The target is the bacterial HTH-type transcriptional regulator MgrA.

Target sequence: MQTQNICHDVLVELRKIMRAIDLHSKKLMQSFGLTGPQMIILKEIIKAERMPISLLAKNASLSHATVTSILDRLAKKEYVVRVRDVEDKRKIYVQASEQAKELISRAPALLQENFIEEFIKLEDWEQSLLLSSLQRIASMMNAKKIDASPILINHDIE

Starting binder sequence: MSSSSSLSLEERVLLAIAQIAAAFAKAQFEEAASSGDEEDEEEPEEAQENFEYYFSKAENLARRQ

Predicted starting complex, target first:
């Protein structure tokens, strides 16, 4: 009986986390017309003022193809521009437009930013407990070995 | 950031979160693709972008581990 209650509590908490992520994403779309990933990438570009696409991918821990896909959508909204390096035509920089900078100045902190800010305040043992719990949950959900083939058929390989 | 160093504690947490988020995003995408008719909360294009983001993040962090 107690084990079933704890299991249900864990599932409830997971659903709360998923709903919080979903609601935050919807609020960003409703208020700013941007997805969470688009907002994350745009903030990274603004922080550096301008940066090569390869460095952006490295800093965000994303594949080049994923960054390019997000940048294409930001460019369609005129929030970023691509500029070719005059001396090395293979280098393409991205920078935020002035309207994107204005938009981001009004944006709230992202869920990930808020989480990290609170997490670093925790004691070492509590940080380790949370990490172990998350890793265990990821393993139970088979989340460590995800087959992306049906979704990423048309992406470039880095 | 060096090729030989392990992930920081923060990066290990972000890896676990990215793995969980990618699993949820994949399930949401597969559900939307099979249904097709729902006036749902998320466009298929946005669901695909969400999955691509978290999957790419998880793969890149895992390779550094």
């Amino acid at each position: 009986m107690q084990t079933q209650n704890i299991c249900h509590d864990v599932l409830v908490e997971l659903r709360k986390i998923m709903r919080a992520i979903d609601l935050h994403s919807k609020k960003l779309m409703q208020s700013f017309g941007l997805t969470g990933p688009q907002m994350i990438i745009l903030k990274e570009i603004i922080k550096a003022e301008r940066m090569p696409i390869s460095l952006l991918a490295k800093n965000a821990s994303l594949s080049h193809a994923t960054v390019t896909s997000i940048l294409d959508r930001l460019a369609k909204k005129e929030y970023v521009v691509r500029v070719r390096d005059v001396e090395d035509k293979r280098k393409i920089y991205v920078q935020a437009s002035e309207q994107a900078k204005e938009l981001i100045s009004r944006a709230p902190a992202l869920l990930q930013e808020n989480f990290i800010e609170e997490f670093i305040k925790l004691e070492d043992w509590e940080q380790s407990l949370l990490l172990s719990s998350l890793q265990r949950i990821a393993s139970m959900m088979n989340a460590k070995k995800i087959d992306a083939s049906p979704i990423l058929i048309n992406h470039d390989i880095e | 950031m060096s090729s030989s160093s392990s992930l920081s504690l923060e990066e290990r947490v972000l890896l676990a979160i990215a793995q969980i988020a990618a699993a949820f995003a994949k399930a949401q995408f597969e559900e939307a693709a099979s249904s097709g008719d729902e006036e749902d909360e998320e466009e298929p294009e946005e669901a695909q972008e969400n999955f691509e983001y978290y999957f790419s993040k998880a793969e890149n962090l895992a390779r550094r581990q």

All structures and binding effects described here are computed predictions, and none has been measured.

The first step combines A22->K, F24->Y, F51->Y and S56->R, and the variant is predicted to bind far more weakly than the starting design. In the starting complex, binder F51 lies against target I146, A148, I151 and L152, while binder S56 hydrogen-bonds to target S63. Arginine may be too bulky to replace that serine, but the variant has no reliable modelled pose in which to check. The starting design remains the parent sequence.

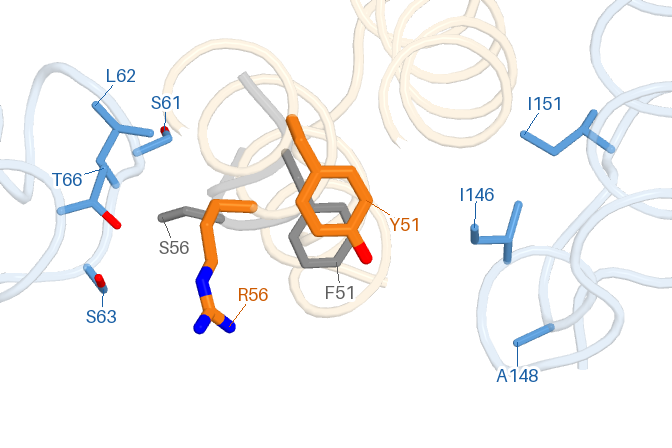
S56->R and F51->Y near target S63, T66, I146 and I151, with old side chains in gray, new ones in orange and target residues in blue. Only one of the repeated predictions is pictured each time, with dashes for its possible hydrogen bonds; the description keeps to bonds found in a majority of the models.

Together, E41->Q, F51->M and S56->P greatly weaken predicted binding, and they are discarded. No convincing complex emerges. Proline lacks serine's hydroxyl and tends to disrupt helices, so it plausibly suits position 56, in the binder's second helix, poorly. Methionine also gives up the flat ring that F51 offers to the target's hydrophobic residues.

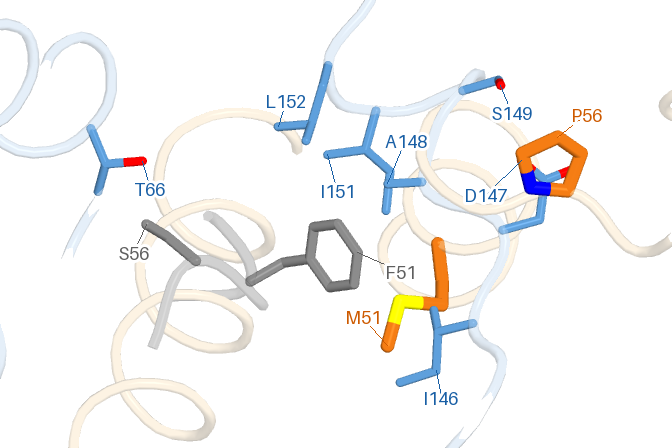
S56->P and F51->M, overlaid on the earlier pose, near target T66, I146, A148 and I151.

As for I20->V, F24->Y, E41->S and Y53->K, the binder is expected to end up binding much worse, so the parent sequence stays. Binder I20 normally meets target L134, I137 and A138, and binder Y53 covers target P37, I40 and L62. Valine shortens one hydrophobic contact and lysine brings charge to the other. Either could matter, though the variant's placement is too uncertain to tell.

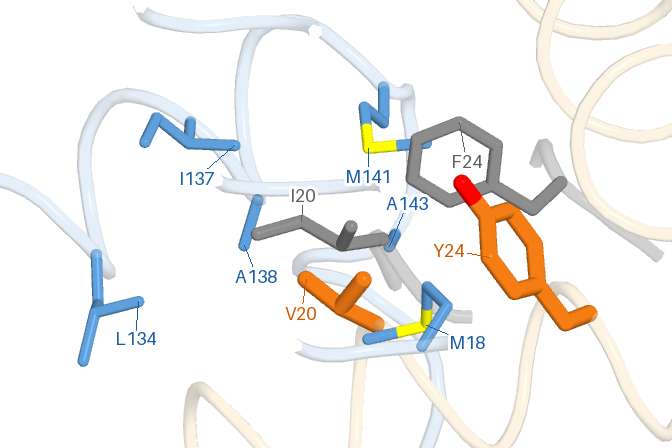
I20->V and F24->Y with target M18, L134, I137, A138 and M141.

With F24->Q, F29->W, E49->L and E52->D, the modelled association seems to deteriorate sharply, and the set is dropped. Binder E49 hydrogen-bonds to target T35 and Q38 and forms a salt bridge with target R73. Leucine's side chain can do neither, which makes it a reasonable suspect, although no dependable pose is available to separate the substitutions.

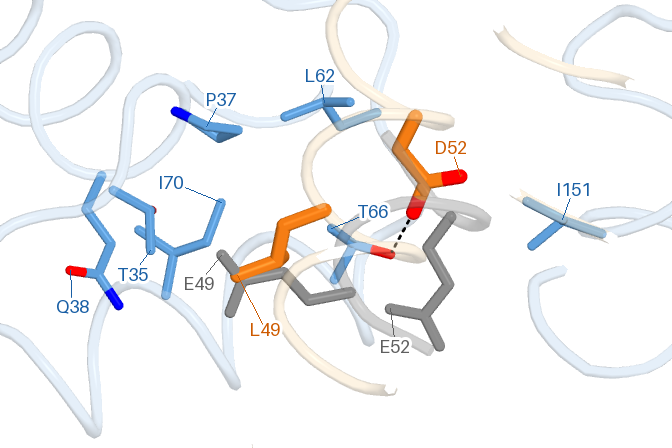
E49->L and E52->D with target T35, P37, Q38, T66 and I70.

The next step introduces L9->R, E10->D, Q19->F and K57->R; the binder is now predicted to bind far less readily, and none is kept. In the parent sequence, L9 rests on target Q127 and L131, Q19 on target A143 and K144, and K57 bonds to the backbone of target A60. The variant cannot be placed with confidence, and these old contacts do not reveal why.

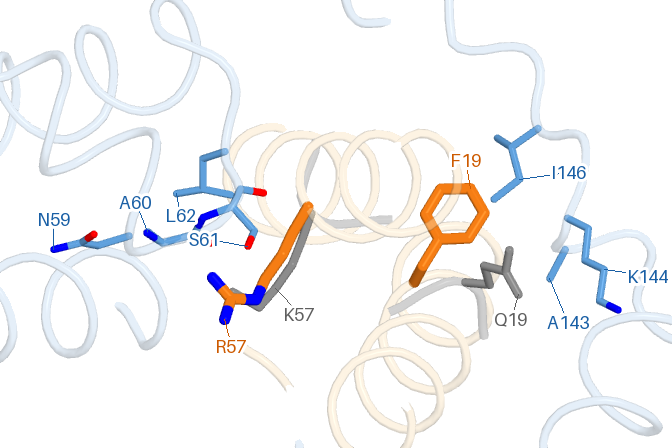
Q19->F and K57->R, overlaid on the earlier pose, near target A60, S61, A143 and K144.

According to the prediction, E45->P, S56->F and K57->Y make the binder much worse at holding the target. The parent sequence is retained. Proline removes binder E45's salt bridge with target R73, and phenylalanine puts a large ring where the small S56 bonds to target S63. Lost polar pairing and crowding are both plausible, but there is no trustworthy pose to confirm them.

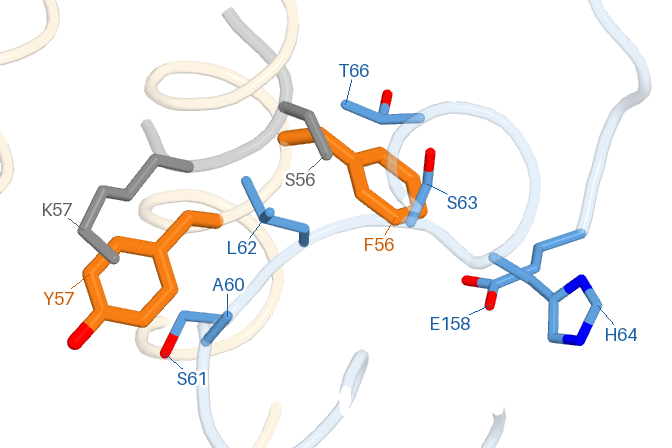
S56->F and K57->Y, overlaid on the earlier pose, near target A60, S61, S63 and T66.

The variant with V13->L, A23->L, E49->S and F51->I is computed to bind far more weakly than the parent sequence and is set aside. Its position on the target is unresolved. Binder V13 sits among target F115, F119 and L131, and binder A23 against target A143, so leucines may overfill both sites. Serine at 49 also lacks glutamate's reach and charge.

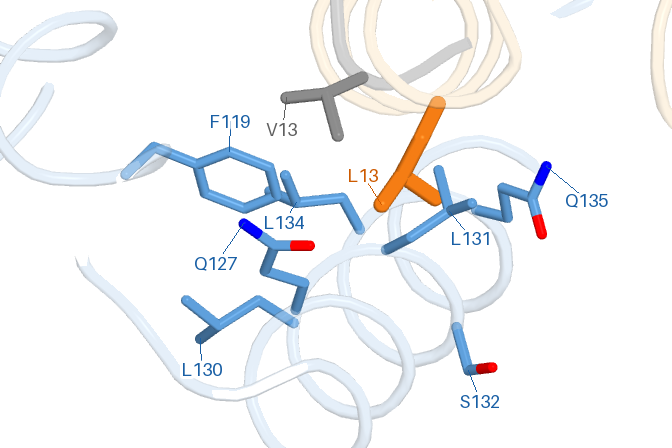
V13->L, overlaid on the earlier pose, near target F119, L131 and L134.

The combination of F24->H, S34->A and S35->M greatly improves predicted binding and becomes the parent sequence. In the binder's first helix, F24 touches target M18 and M141. Histidine gives up M141, keeps a ring against M18 and adds a hydrogen bond to target D22. Binder Q28 also gains a bond to D22, and binder N50 settles against target P37.

Positions 34 and 35 make no lasting target contact before or after, though alanine and methionine favor helices more than serine does. Histidine's fit to a partly greasy, partly acidic site is the likeliest explanation, but it is not tested alone.

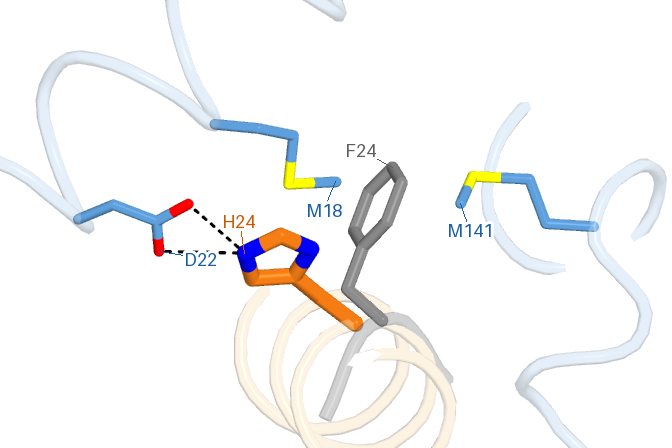
F24->H with target M18, D22 and M141.

As for Q19->M, E45->Q, F55->D and R64->H, the binder ends up with far worse predicted binding, so they are not carried forward. Binder M19 trades target A143 and K144 for A138, I146 and a backbone hydrogen bond with N142. At binder position 55, aspartate loses the ring's contacts with target I146, A148 and L152, and binder K26 loses its bond to the backbone of target D147. The grip on this target loop appears to loosen.

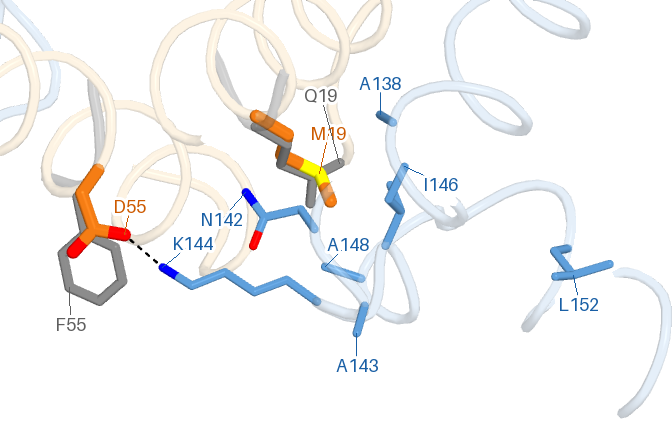
Q19->M and F55->D with target A138, N142, A143, I146 and L152.

With M35->S, Q48->E, Y54->F and F55->E, the computed association seems to deteriorate severely, leaving the parent sequence in place. Binder Q48 donates a hydrogen bond to the backbone of target I151, which a charged glutamate cannot do. E55 also comes away from target I146, A148 and L152. An acid may be unwelcome on this hydrophobic stretch, which includes target D147. Binder positions 35 and 54 stay clear of the target.

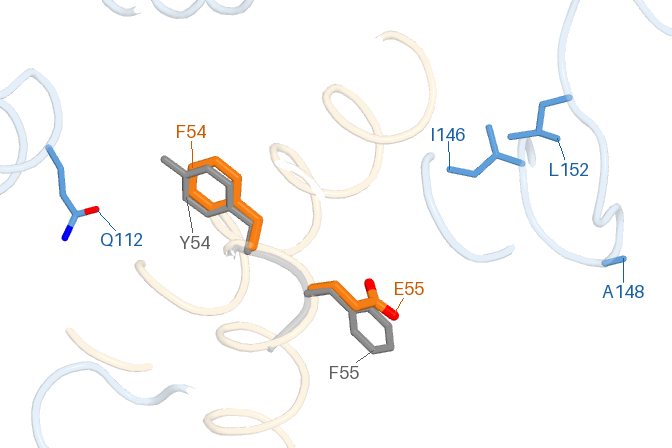
F55->E and Y54->F with target Q112, I146, A148 and L152.

After I17->L, Q19->E, F29->M and F51->N, the binder is expected to bind far less readily, and the variant is abandoned. It yields no credible pose. Binder F29 and F51 both press on target I151, so replacing the two rings, one with a small polar amide, may strip that patch of its cover. Leucine at 17 also alters the shape presented to target F115 and L134.

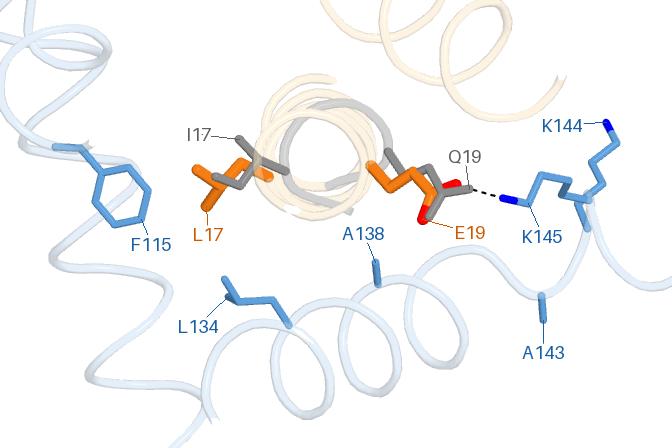
Q19->E and I17->L with target F115, L134, A143 and K144.

In the prediction, R12->Q, A18->F, P44->E and L61->R leave the binder much worse at holding the target, and the parent sequence stands. Binder R12 leans on target L131 and binder L61 on target S61, while binder A18 and P44 have no stable target partner. These contacts do not explain why the variant lacks a reliable pose; a disturbance of the binder's own fold is possible.

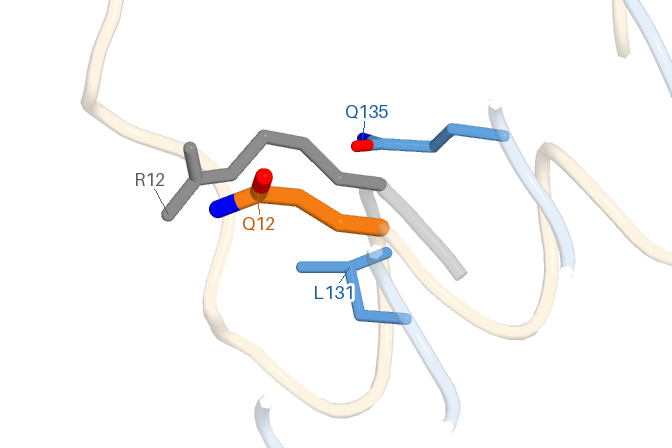
R12->Q with target L131 and Q135.

The variant carrying Q28->N, E31->R, E46->I and K57->L is predicted to bind more tightly, and it takes over as the parent sequence. Binder I46 keeps glutamate's contact with target M29 and adds T35. Binder L57 exchanges lysine's hydrogen bond to the backbone of target A60 for contact with target S61. Binder N28 preserves the bond to target D22, and R31 stays off the interface. Replacing charges with nonpolar side chains at 46 and 57 may make those sites easier to bury, though no single substitution can be credited.

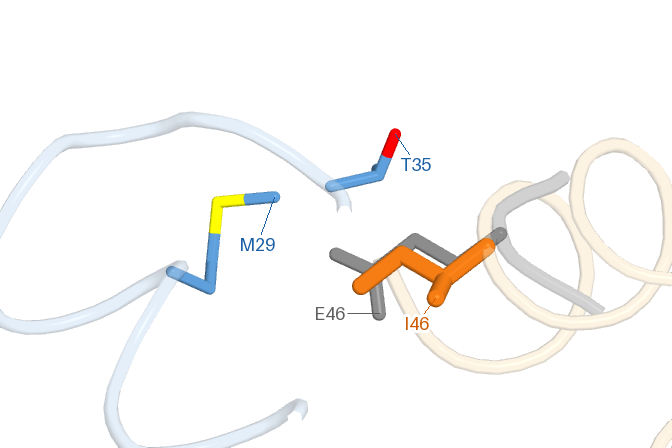
E46->I with target M29 and T35.

Taken together, L9->R, R12->Q, K26->R and F55->K have essentially no effect on predicted binding, so the parent sequence is kept. Binder R9 retains contact with target F119 and Q127, adding a hydrogen bond to Q127 and a salt bridge with target D124. Binder Q12 still meets target L131. Meanwhile, binder positions 26 and 55 let go of the target loop spanning I146 to I151. Gains and losses may cancel. Evidently L9->R and R12->Q, both seen earlier, can be tolerated in some combinations.

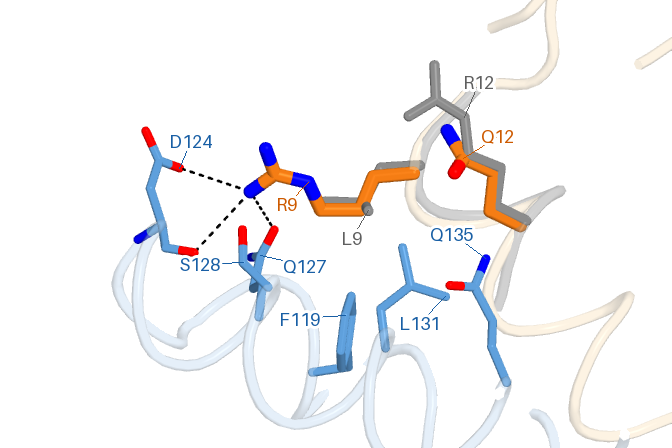
L9->R and R12->Q with target F119, D124, Q127 and L131.

As for R12->I, Q19->I, K26->S and E49->T, the binder ends up far worse in computed binding, and the set goes no further. No well-defined complex results. Threonine is short and neutral, so it probably cannot reproduce binder E49's links to target T35, Q38 and R73. Serine at 26 likewise lacks lysine's reach toward the backbone of target D147.

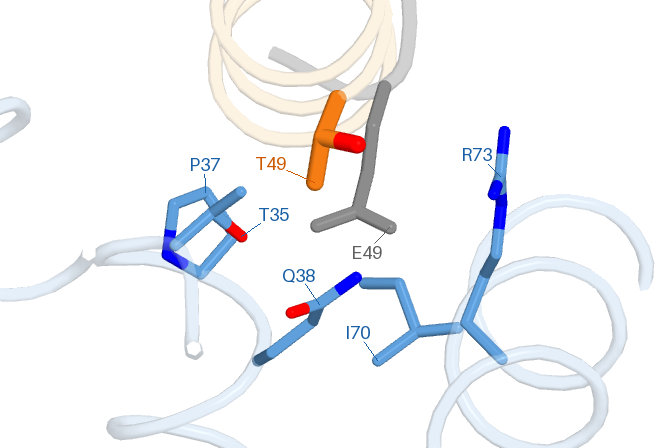
E49->T with target T35, Q38 and R73.

With E10->N, H24->F, F55->L and L61->M, the predicted association seems to deteriorate steeply, and the parent sequence is unchanged. Binder F24 regains target M141 but forfeits the hydrogen bond to target D22, which now has binder E42's like charge nearby. Binder L55 holds target I146 but loses A148, and binder M61 only grazes target S61. The result fits a preference for histidine at 24, although the other losses may contribute.

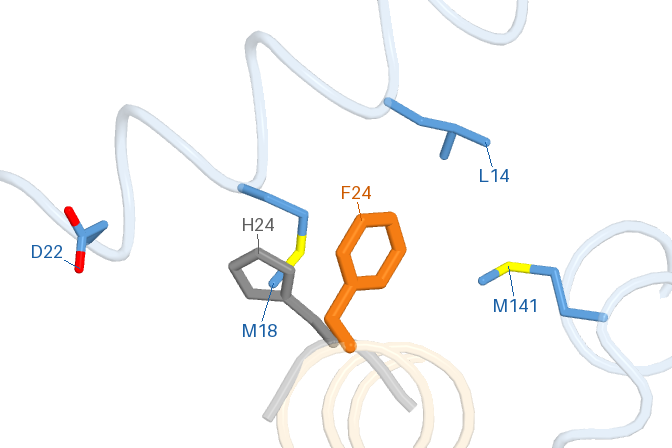
H24->F with target M18, D22 and M141.

Given L9->F, V13->S, D40->E and E49->R, the binder is modelled as binding far less readily, and these are also left behind. Serine removes binder V13's hydrophobic bulk from target F115, F119 and L131, while arginine at 49 would face the positive charge of target R73. Both look unfavorable, but the pose is too uncertain to apportion the loss.

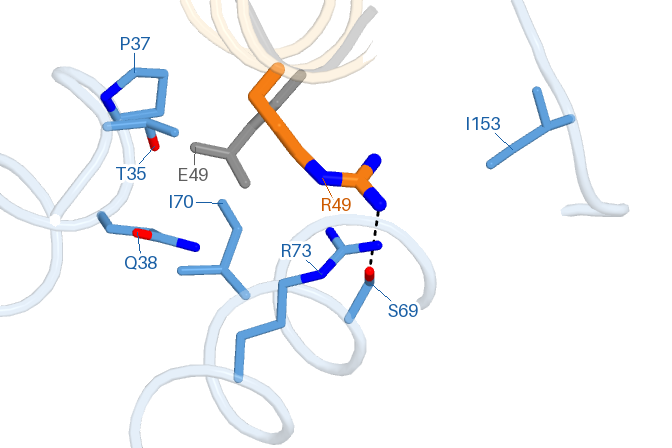
E49->R with target T35, Q38 and R73.

According to the prediction, H24->F, Y53->F, F55->K and L57->Q make the binder worse at holding the target, so they are not adopted. Binder F53 keeps target P37, I40 and L62 and adds I41 and I70, while binder Q57 bonds to the backbone of target A60. However, F24 again loses the bond to target D22, and K55 leaves target I146 and A148. The wider hydrophobic contact at 53 apparently does not make up for the other changes.

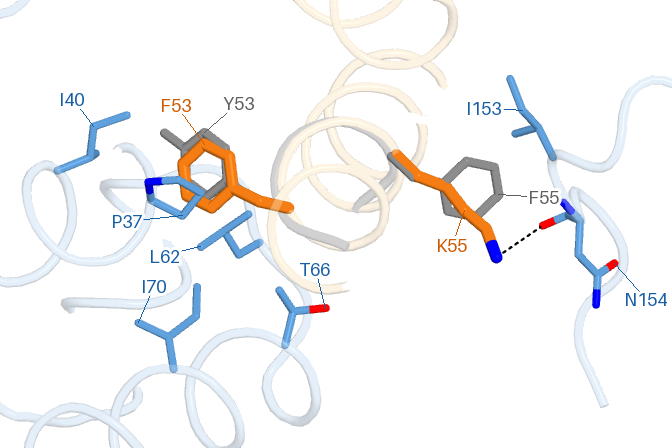
Y53->F and F55->K with target P37, I40, L62 and I70.

The best design overall carries F24->H, Q28->N, E31->R, S34->A, S35->M, E46->I and K57->L. It has a confidently modelled interface and is predicted to bind far better than the starting design.

Final binder sequence: MSSSSSLSLEERVLLAIAQIAAAHAKANFERAAAMGDEEDEEEPEIAQENFEYYFSLAENLARRQ

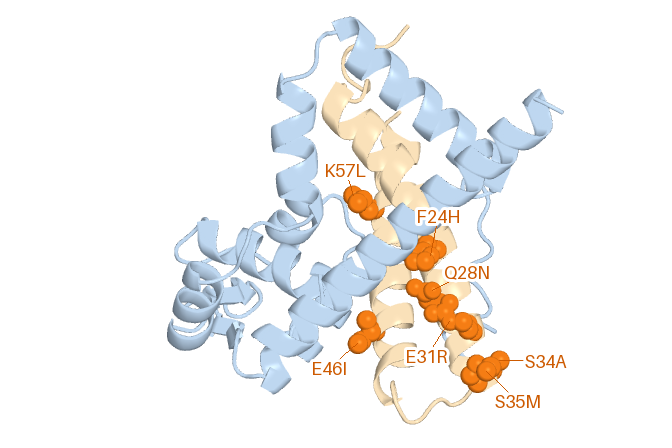
The final complex, with the target in pale blue, the binder in pale orange and side chains that differ from the start as orange spheres.

Because the substitutions come in groups, the preferences at individual positions are inferences. On the binder's first helix, the predictions favor hydrophobic V13, I17 and I20 against the target surface formed by F115, F119, L131, I137 and M141. They also favor hydrogen-bonding side chains facing target D22: histidine at 24, and asparagine or glutamine at 28. Binder positions 9 and 12 can accept polar replacements.

On the second helix, the favored pattern is glutamate at 49 for target T35, Q38 and R73, a small serine at 56 for target S63 and T66, and an aromatic ring at 53 over target P37, I40 and L62. Nonpolar residues at 46 and 57 accompany a predicted gain. Binder F29 and F51 cover the target's I146 to I151 loop, helped by F55, which can give way to lysine in at least one combination.

The predictions argue against combinations that remove the acid at 49, put bulk or proline at 56, replace F51, introduce an acid at 55 or return position 24 to phenylalanine.